# An antibody Fv against an Rrf2 family regulator

The target is an Rrf2 family transcriptional regulator from a Tectomicrobia bacterium, possibly a single domain of it.

Target sequence: MSFYSRPTKMAVRILTHMAADGMDQLLTVRSIARATQVPEPSAAKILQSLARDGILESRKGPGGGFRIGRSLREILLVHVVRAVEGEDFLSECVGGFQECTGRSECPLHAKWLCVKEQMVDFLGTTTLEDMLHASQHGRQALNGA

Starting design: VH: QVQLQESGPGLVKPSETLSLTCTVSGSWEGYVYWHWVRQPPGKGLEGLGVISSSGKTKYNSALMSRVTISKDNSKSQVSLKMSSLTAADTAVYYCARYNTFLPNAVWGQGTTVTVSS VL: DIQMTQSPSSLSASLGDRVTISCSASQGTRHRLNWYQQKPDGTVKLLIYYASFRSSGVPSRFSGSGSGTDYTLTISSLQPEDIATYYCQQDYMSGMTFGGGTKLEIK

The Fv sits on a mostly helical surface. VH Y31 lies against target L113, K116, E117 and V120, while VH S52, S53 and S54 hydrogen-bond to target E117. VH F101 occupies a largely hydrophobic patch around target V78, V81, F89 and V120. VL covers the neighboring surface near target R73, L76, H79 and T125.

All structures and binding outcomes here come from computation, not measurement. Numbering runs sequentially along each chain, and residues without a VH or VL label belong to the target. Each mutant is built on and compared with the incumbent, the best design so far.

## CDR-H1 and CDR-H3

VH E29→Y replaces an acidic residue that only grazes R103. Predicted affinity falls sharply. The mutant has no reliable pose, so its contacts cannot be read. The glutamate may offer a useful attraction to the arginine even without close contact.

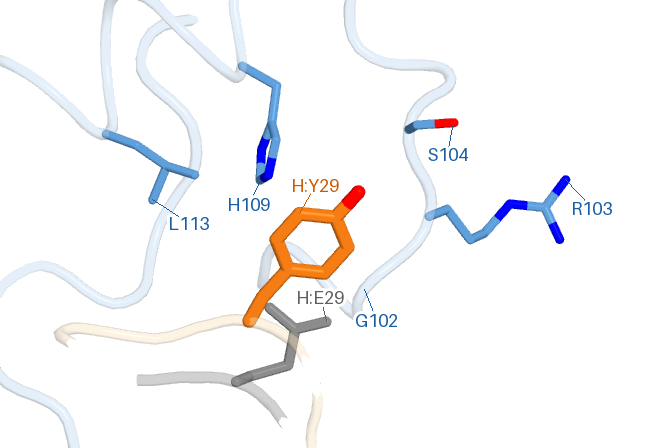
VH E29→Y near target G102, R103 and S104, with the old side chain gray, the new one orange and target residues blue. In every panel, a dashed line is a polar contact in that particular model; only those that persist from model to model count as bonds in the text.

The next mutant combines VH Y31→V, VH F101→L and VL S52→N. The aromatics lie on the E117 helix and the hydrophobic patch, respectively, and the serine brushes R70 and E74. Predicted binding is essentially unchanged, and the incumbent stays. The valine loses L113 and the leucine keeps only F89 and V120, but the asparagine hydrogen-bonds to R70 and E74. VH G26 and W28 also pick up R103. These gains may offset the lost packing.

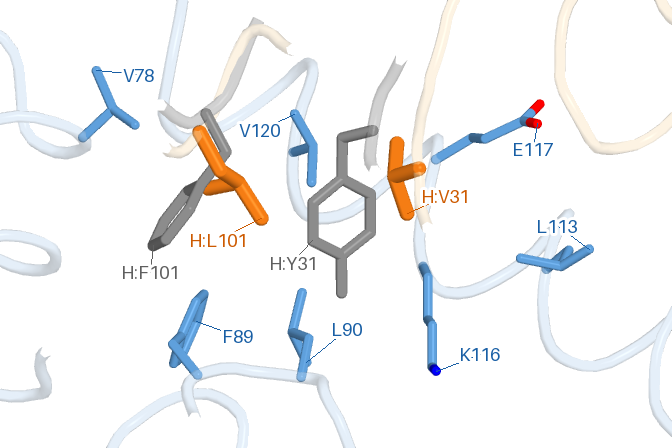
VH F101→L and Y31→V among target V78, F89, L113, K116, E117 and V120.

VH L102→Y alters a leucine resting against R82 and E87. The mutation is expected to help, and this mutant becomes the incumbent. The tyrosine lies against R82 and G86 and hydrogen-bonds to the E87 backbone. A ring with a polar tip plausibly suits this charged edge better than a purely greasy side chain.

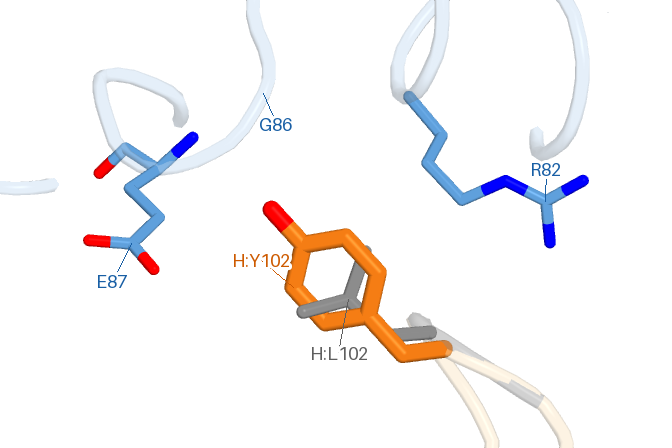
VH L102→Y beside target R82, G86 and E87.

VH T100→L, VH F101→W and VL H31→R come together. The threonine skims V78 and V120, the phenylalanine fills the hydrophobic patch, and the histidine hydrogen-bonds to the R73 backbone. The prediction is about level, so none is kept. The pose shifts: the tryptophan holds the same patch and adds a backbone hydrogen bond to R82, the leucine remains peripheral, and the arginine finds no stable partner. VL R32 gains a salt bridge to D121 while VH Y33 loses its bond there, suggesting an even trade.

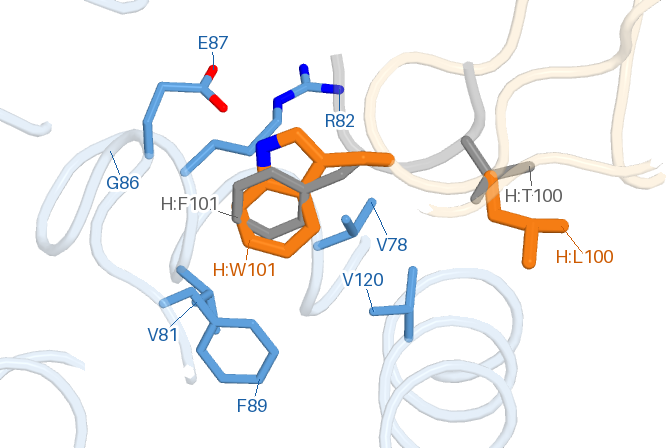
VH F101→W and T100→L near target V78, V81, R82, F89 and V120.

## Around CDR-L2

VL F53→V removes a ring that contacts R70 and H79. The mutant comes out far behind in the prediction. The valine only grazes E74, and VH S76 loses a hydrogen bond to R103. Although the VL R32 salt bridge to D121 appears, it seems not to repay the lost contacts in this setting.

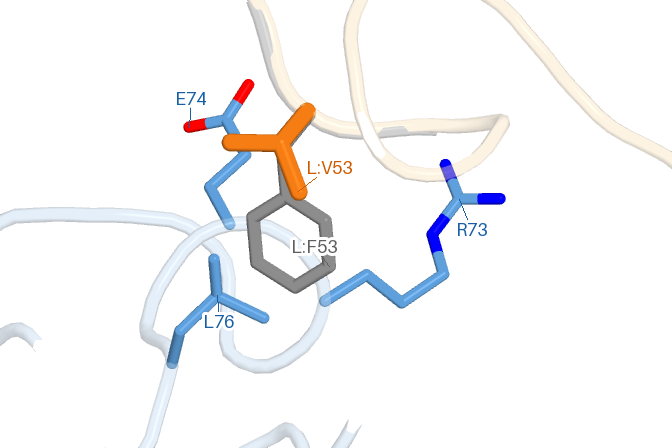
VL F53→V near target R73, E74 and L76, with the old binder laid onto the new pose.

VL F53→V is next joined by VH S53→G and VL H31→R. In the incumbent, the phenylalanine meets R70 and H79, the serine bonds through its backbone to E117, and the histidine bonds to the R73 backbone. Predicted affinity rises, and all three mutations enter the new incumbent.

The glycine keeps the E117 bond and the valine settles against E74, while the arginine sits near the like-charged R73. VL R32 bridges to D121, VL Y49 hydrogen-bonds to H79, and VL Y50 to the T125 backbone. Hydrogen bonds from VH Y33, VH Y102 and VL R30 are lost. A reseating of VL may explain the gain. No single mutation can take the credit, and the valine's effect evidently depends on its company.

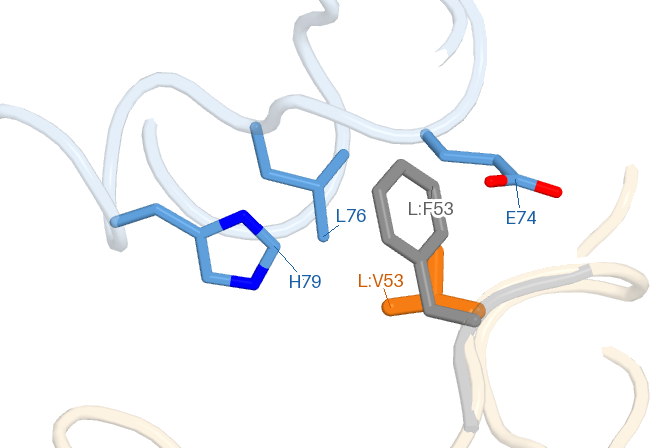
VL F53→V near target E74, L76 and H79, with the old binder laid onto the new pose.

## CDR-H2 and the E117 helix

VH S52→Y replaces a serine that hydrogen-bonds to E117. The predicted effect is strongly negative. No dependable binding mode emerges, probably because a large ring cannot fit where the short hydroxyl meets the glutamate.

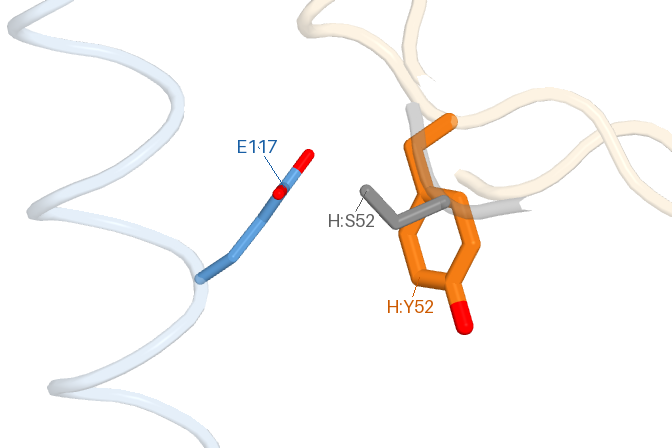
VH S52→Y beside target E117.

Another mutant carries VH S54→R, F101→W and Y102→H. The serine touches L113 and C114 and bonds to E117 through both backbone and side chain. The phenylalanine sits in the hydrophobic patch, and the tyrosine rests on R82. Predicted binding is greatly reduced, and the pose is uncertain. The tryptophan was tolerated in an earlier combination, which casts suspicion on the other mutations, especially a long arginine so near the helix.

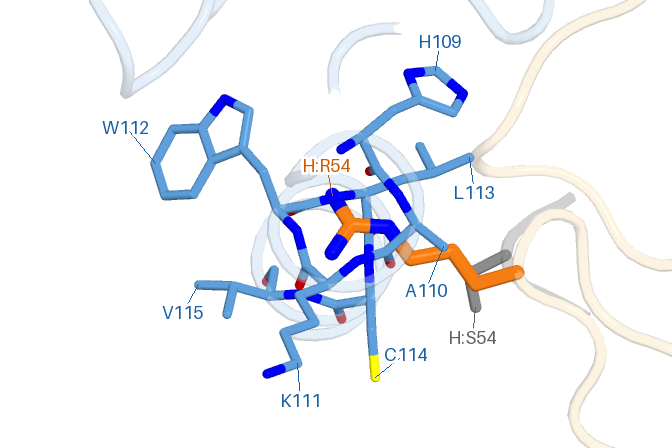
VH S54→R near target A110, L113 and C114, with the mutant laid onto the earlier design's pose.

VH S54→K, VH Y102→S and VL S52→W change, in turn, an E117 partner, the ring on R82, and a serine at the fringe of R73 and E74. Together they are expected to hurt badly. With no trustworthy pose, the cause is unresolved. Lysine could complement E117 in charge but may be too long, and serine offers R82 little surface.

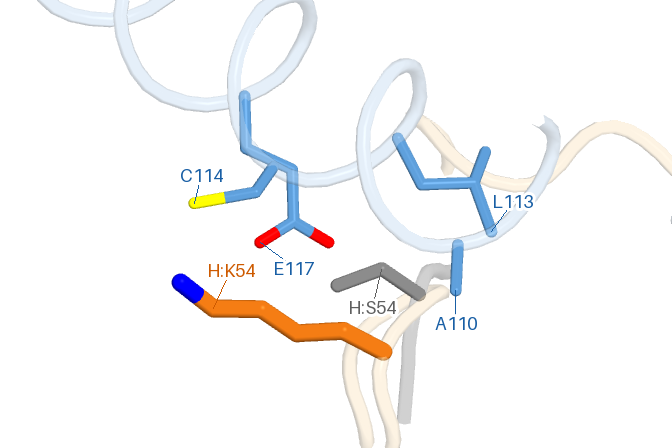
VH S54→K among target A110, L113, C114 and E117.

VH Y31→L swaps the ring lying across L113, K116, E117 and V120 for an aliphatic chain. Predicted affinity falls steeply. The leucine touches the same residues, though across the interface VL V53 leaves E74 and VL R31 moves away from R73. The contacts do not readily explain the drop. Size alone is an unlikely reason, since the smaller valine was tolerated in an earlier combination.

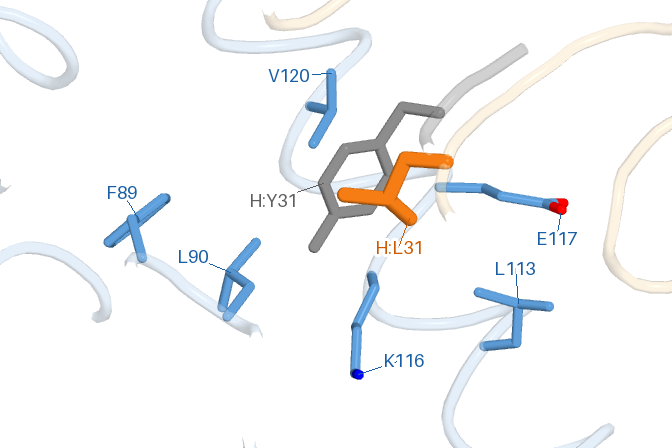
VH Y31→L against target L113, K116, E117 and V120.

VH Y31→L now comes with VH Y33→R and F101→Y. The first tyrosine covers the E117 helix, the second just reaches E117, and the phenylalanine occupies the hydrophobic patch. This mutant finishes well behind in the prediction. The leucine keeps the helix contacts, but the arginine forms no lasting contact despite the nearby glutamate. The new tyrosine loses V81 and bonds to the G86 backbone, and VL Y50 reaches T127. The leucine, costly by itself, could account for the result.

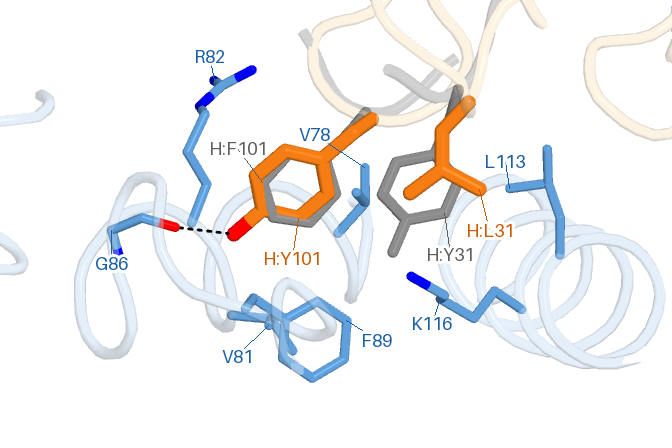
VH F101→Y and Y31→L near target V78, R82, G86, F89, L113 and K116.

## Across both chains

VH S54→A, VL R32→Y and VL V53→A affect a serine bonded to E117, an arginine that bridges to D121 and touches T125, and a valine against E74. Predicted binding is much reduced. The complex cannot be placed with confidence. Removing polar partners of both E117 and D121 is a plausible cause, though the mutations are not separated.

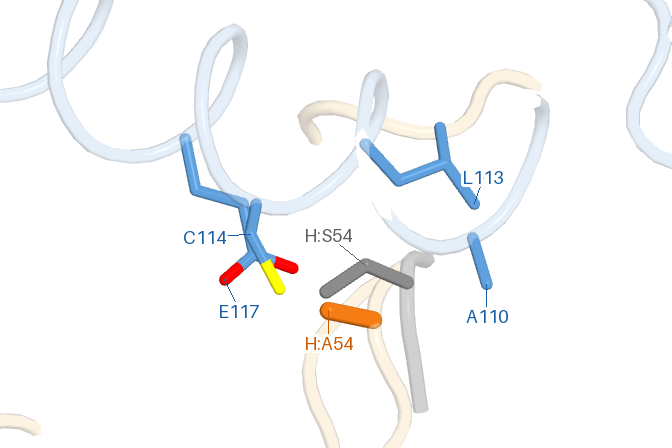
VH S54→A near target A110, L113, C114 and E117.

Next are VH S52→F, VH Y102→F and VL Y49→K. The serine bonds to E117, VH Y102 contacts R82, and VL Y49 lies on L76 while bonding to H79. The predicted effect is heavily negative, with no settled pose. A ring at VH position 52 may be enough to explain it, as tyrosine there suggests.

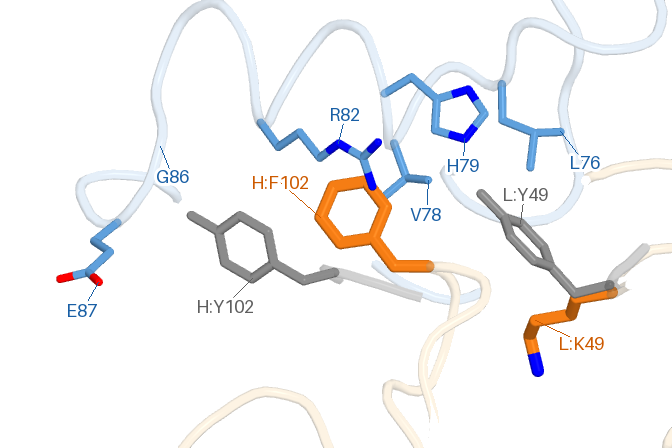
VH Y102→F and VL Y49→K near target L76, H79, R82 and E87, with the mutant laid onto the earlier design's pose.

VL R31→K, Y49→K and S52→P replace the arginine near R73, the tyrosine on L76 and H79, and the serine skirting R73 and E74. Predicted affinity falls a long way. The pose is unreliable, but lysine may cover L76 poorly and proline may distort CDR-L2.

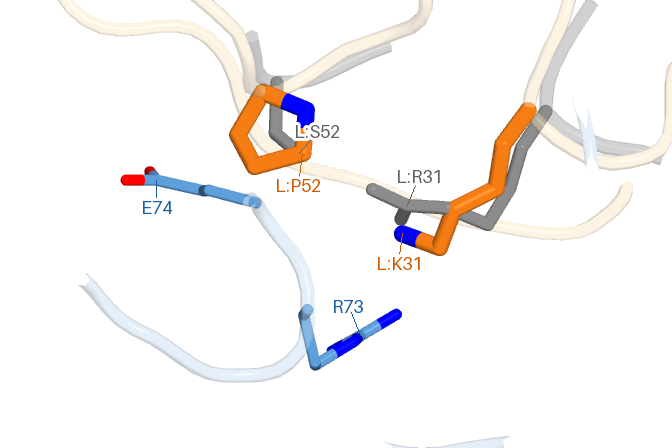
VL R31→K and S52→P near target R73 and E74, with the mutant laid onto the earlier design's pose.

VH Y31→W, VH Y102→W and VL Y49→F exchange the tyrosines on the E117 helix, on R82, and on L76 and H79 for other aromatics. The set is expected to hurt substantially, and it yields no convincing pose. The tryptophans may be too bulky, and phenylalanine lacks the hydroxyl to bond to H79.

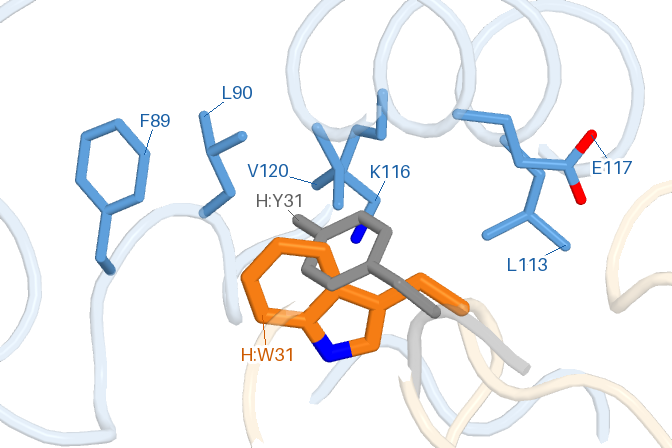
VH Y31→W among target F89, L113, K116, E117 and V120.

VH E29→S shortens and neutralizes a residue in light contact with T101, G102 and R103. The mutant lands far behind in the prediction, without a well-defined pose. Small serine and large tyrosine fare alike here, which points to the lost charge more than to size.

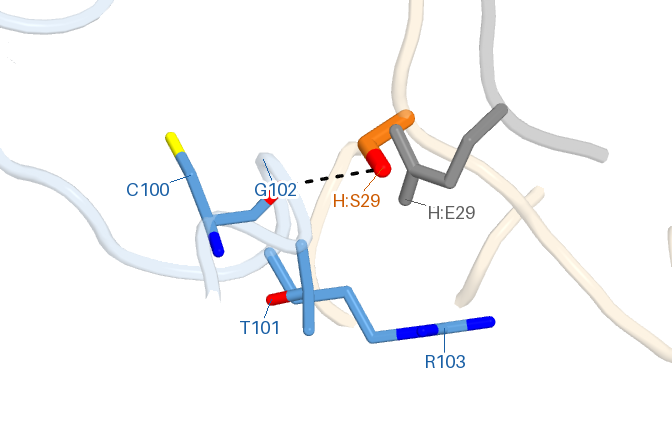
VH E29→S near target T101, G102 and R103.

## What the target wants

The best design carries VH S53→G, VH L102→Y, VL H31→R and VL F53→V. Its predicted binding is far better than the starting design's, and its modelled interface is moderately confident.

Final design: VH: QVQLQESGPGLVKPSETLSLTCTVSGSWEGYVYWHWVRQPPGKGLEGLGVISGSGKTKYNSALMSRVTISKDNSKSQVSLKMSSLTAADTAVYYCARYNTFYPNAVWGQGTTVTVSS VL: DIQMTQSPSSLSASLGDRVTISCSASQGTRRRLNWYQQKPDGTVKLLIYYASVRSSGVPSRFSGSGSGTDYTLTISSLQPEDIATYYCQQDYMSGMTFGGGTKLEIK

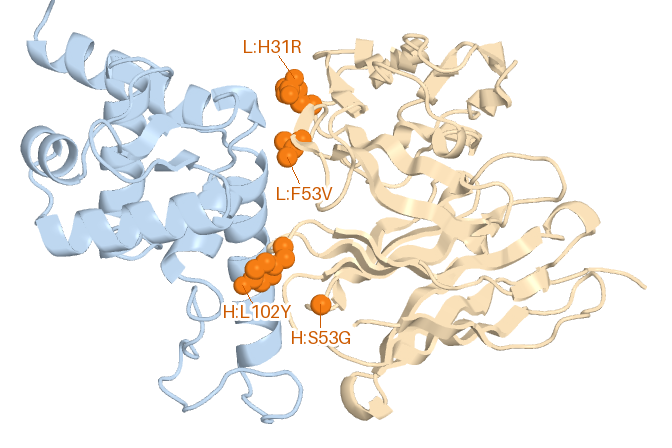
The final complex, with the target pale blue, the binder pale orange and side chains that differ from the start as orange spheres.

The predictions favor small hydrogen-bonding residues around E117, namely VH S52 and S54, with VH Y31 lying along the same helix. They favor a hydrophobic side chain at VH position 101 over V78, V81, F89 and V120, tyrosine at VH position 102 against R82, and an acidic VH E29 near R103. On VL, the preferred arrangement has VL R32 paired with D121, VL Y49 on L76 and H79, and VL Y50 on L76 and T125, although these positions were never tested alone.

The predictions argue against bulk at VH position 52, leucine at VH position 31 and removing the charge of VH E29. Replacing VH S54 or VL Y49 also looks risky, though that evidence comes only from combinations. VL F53→V is favored together with VH S53→G and VL H31→R, and disfavored by itself.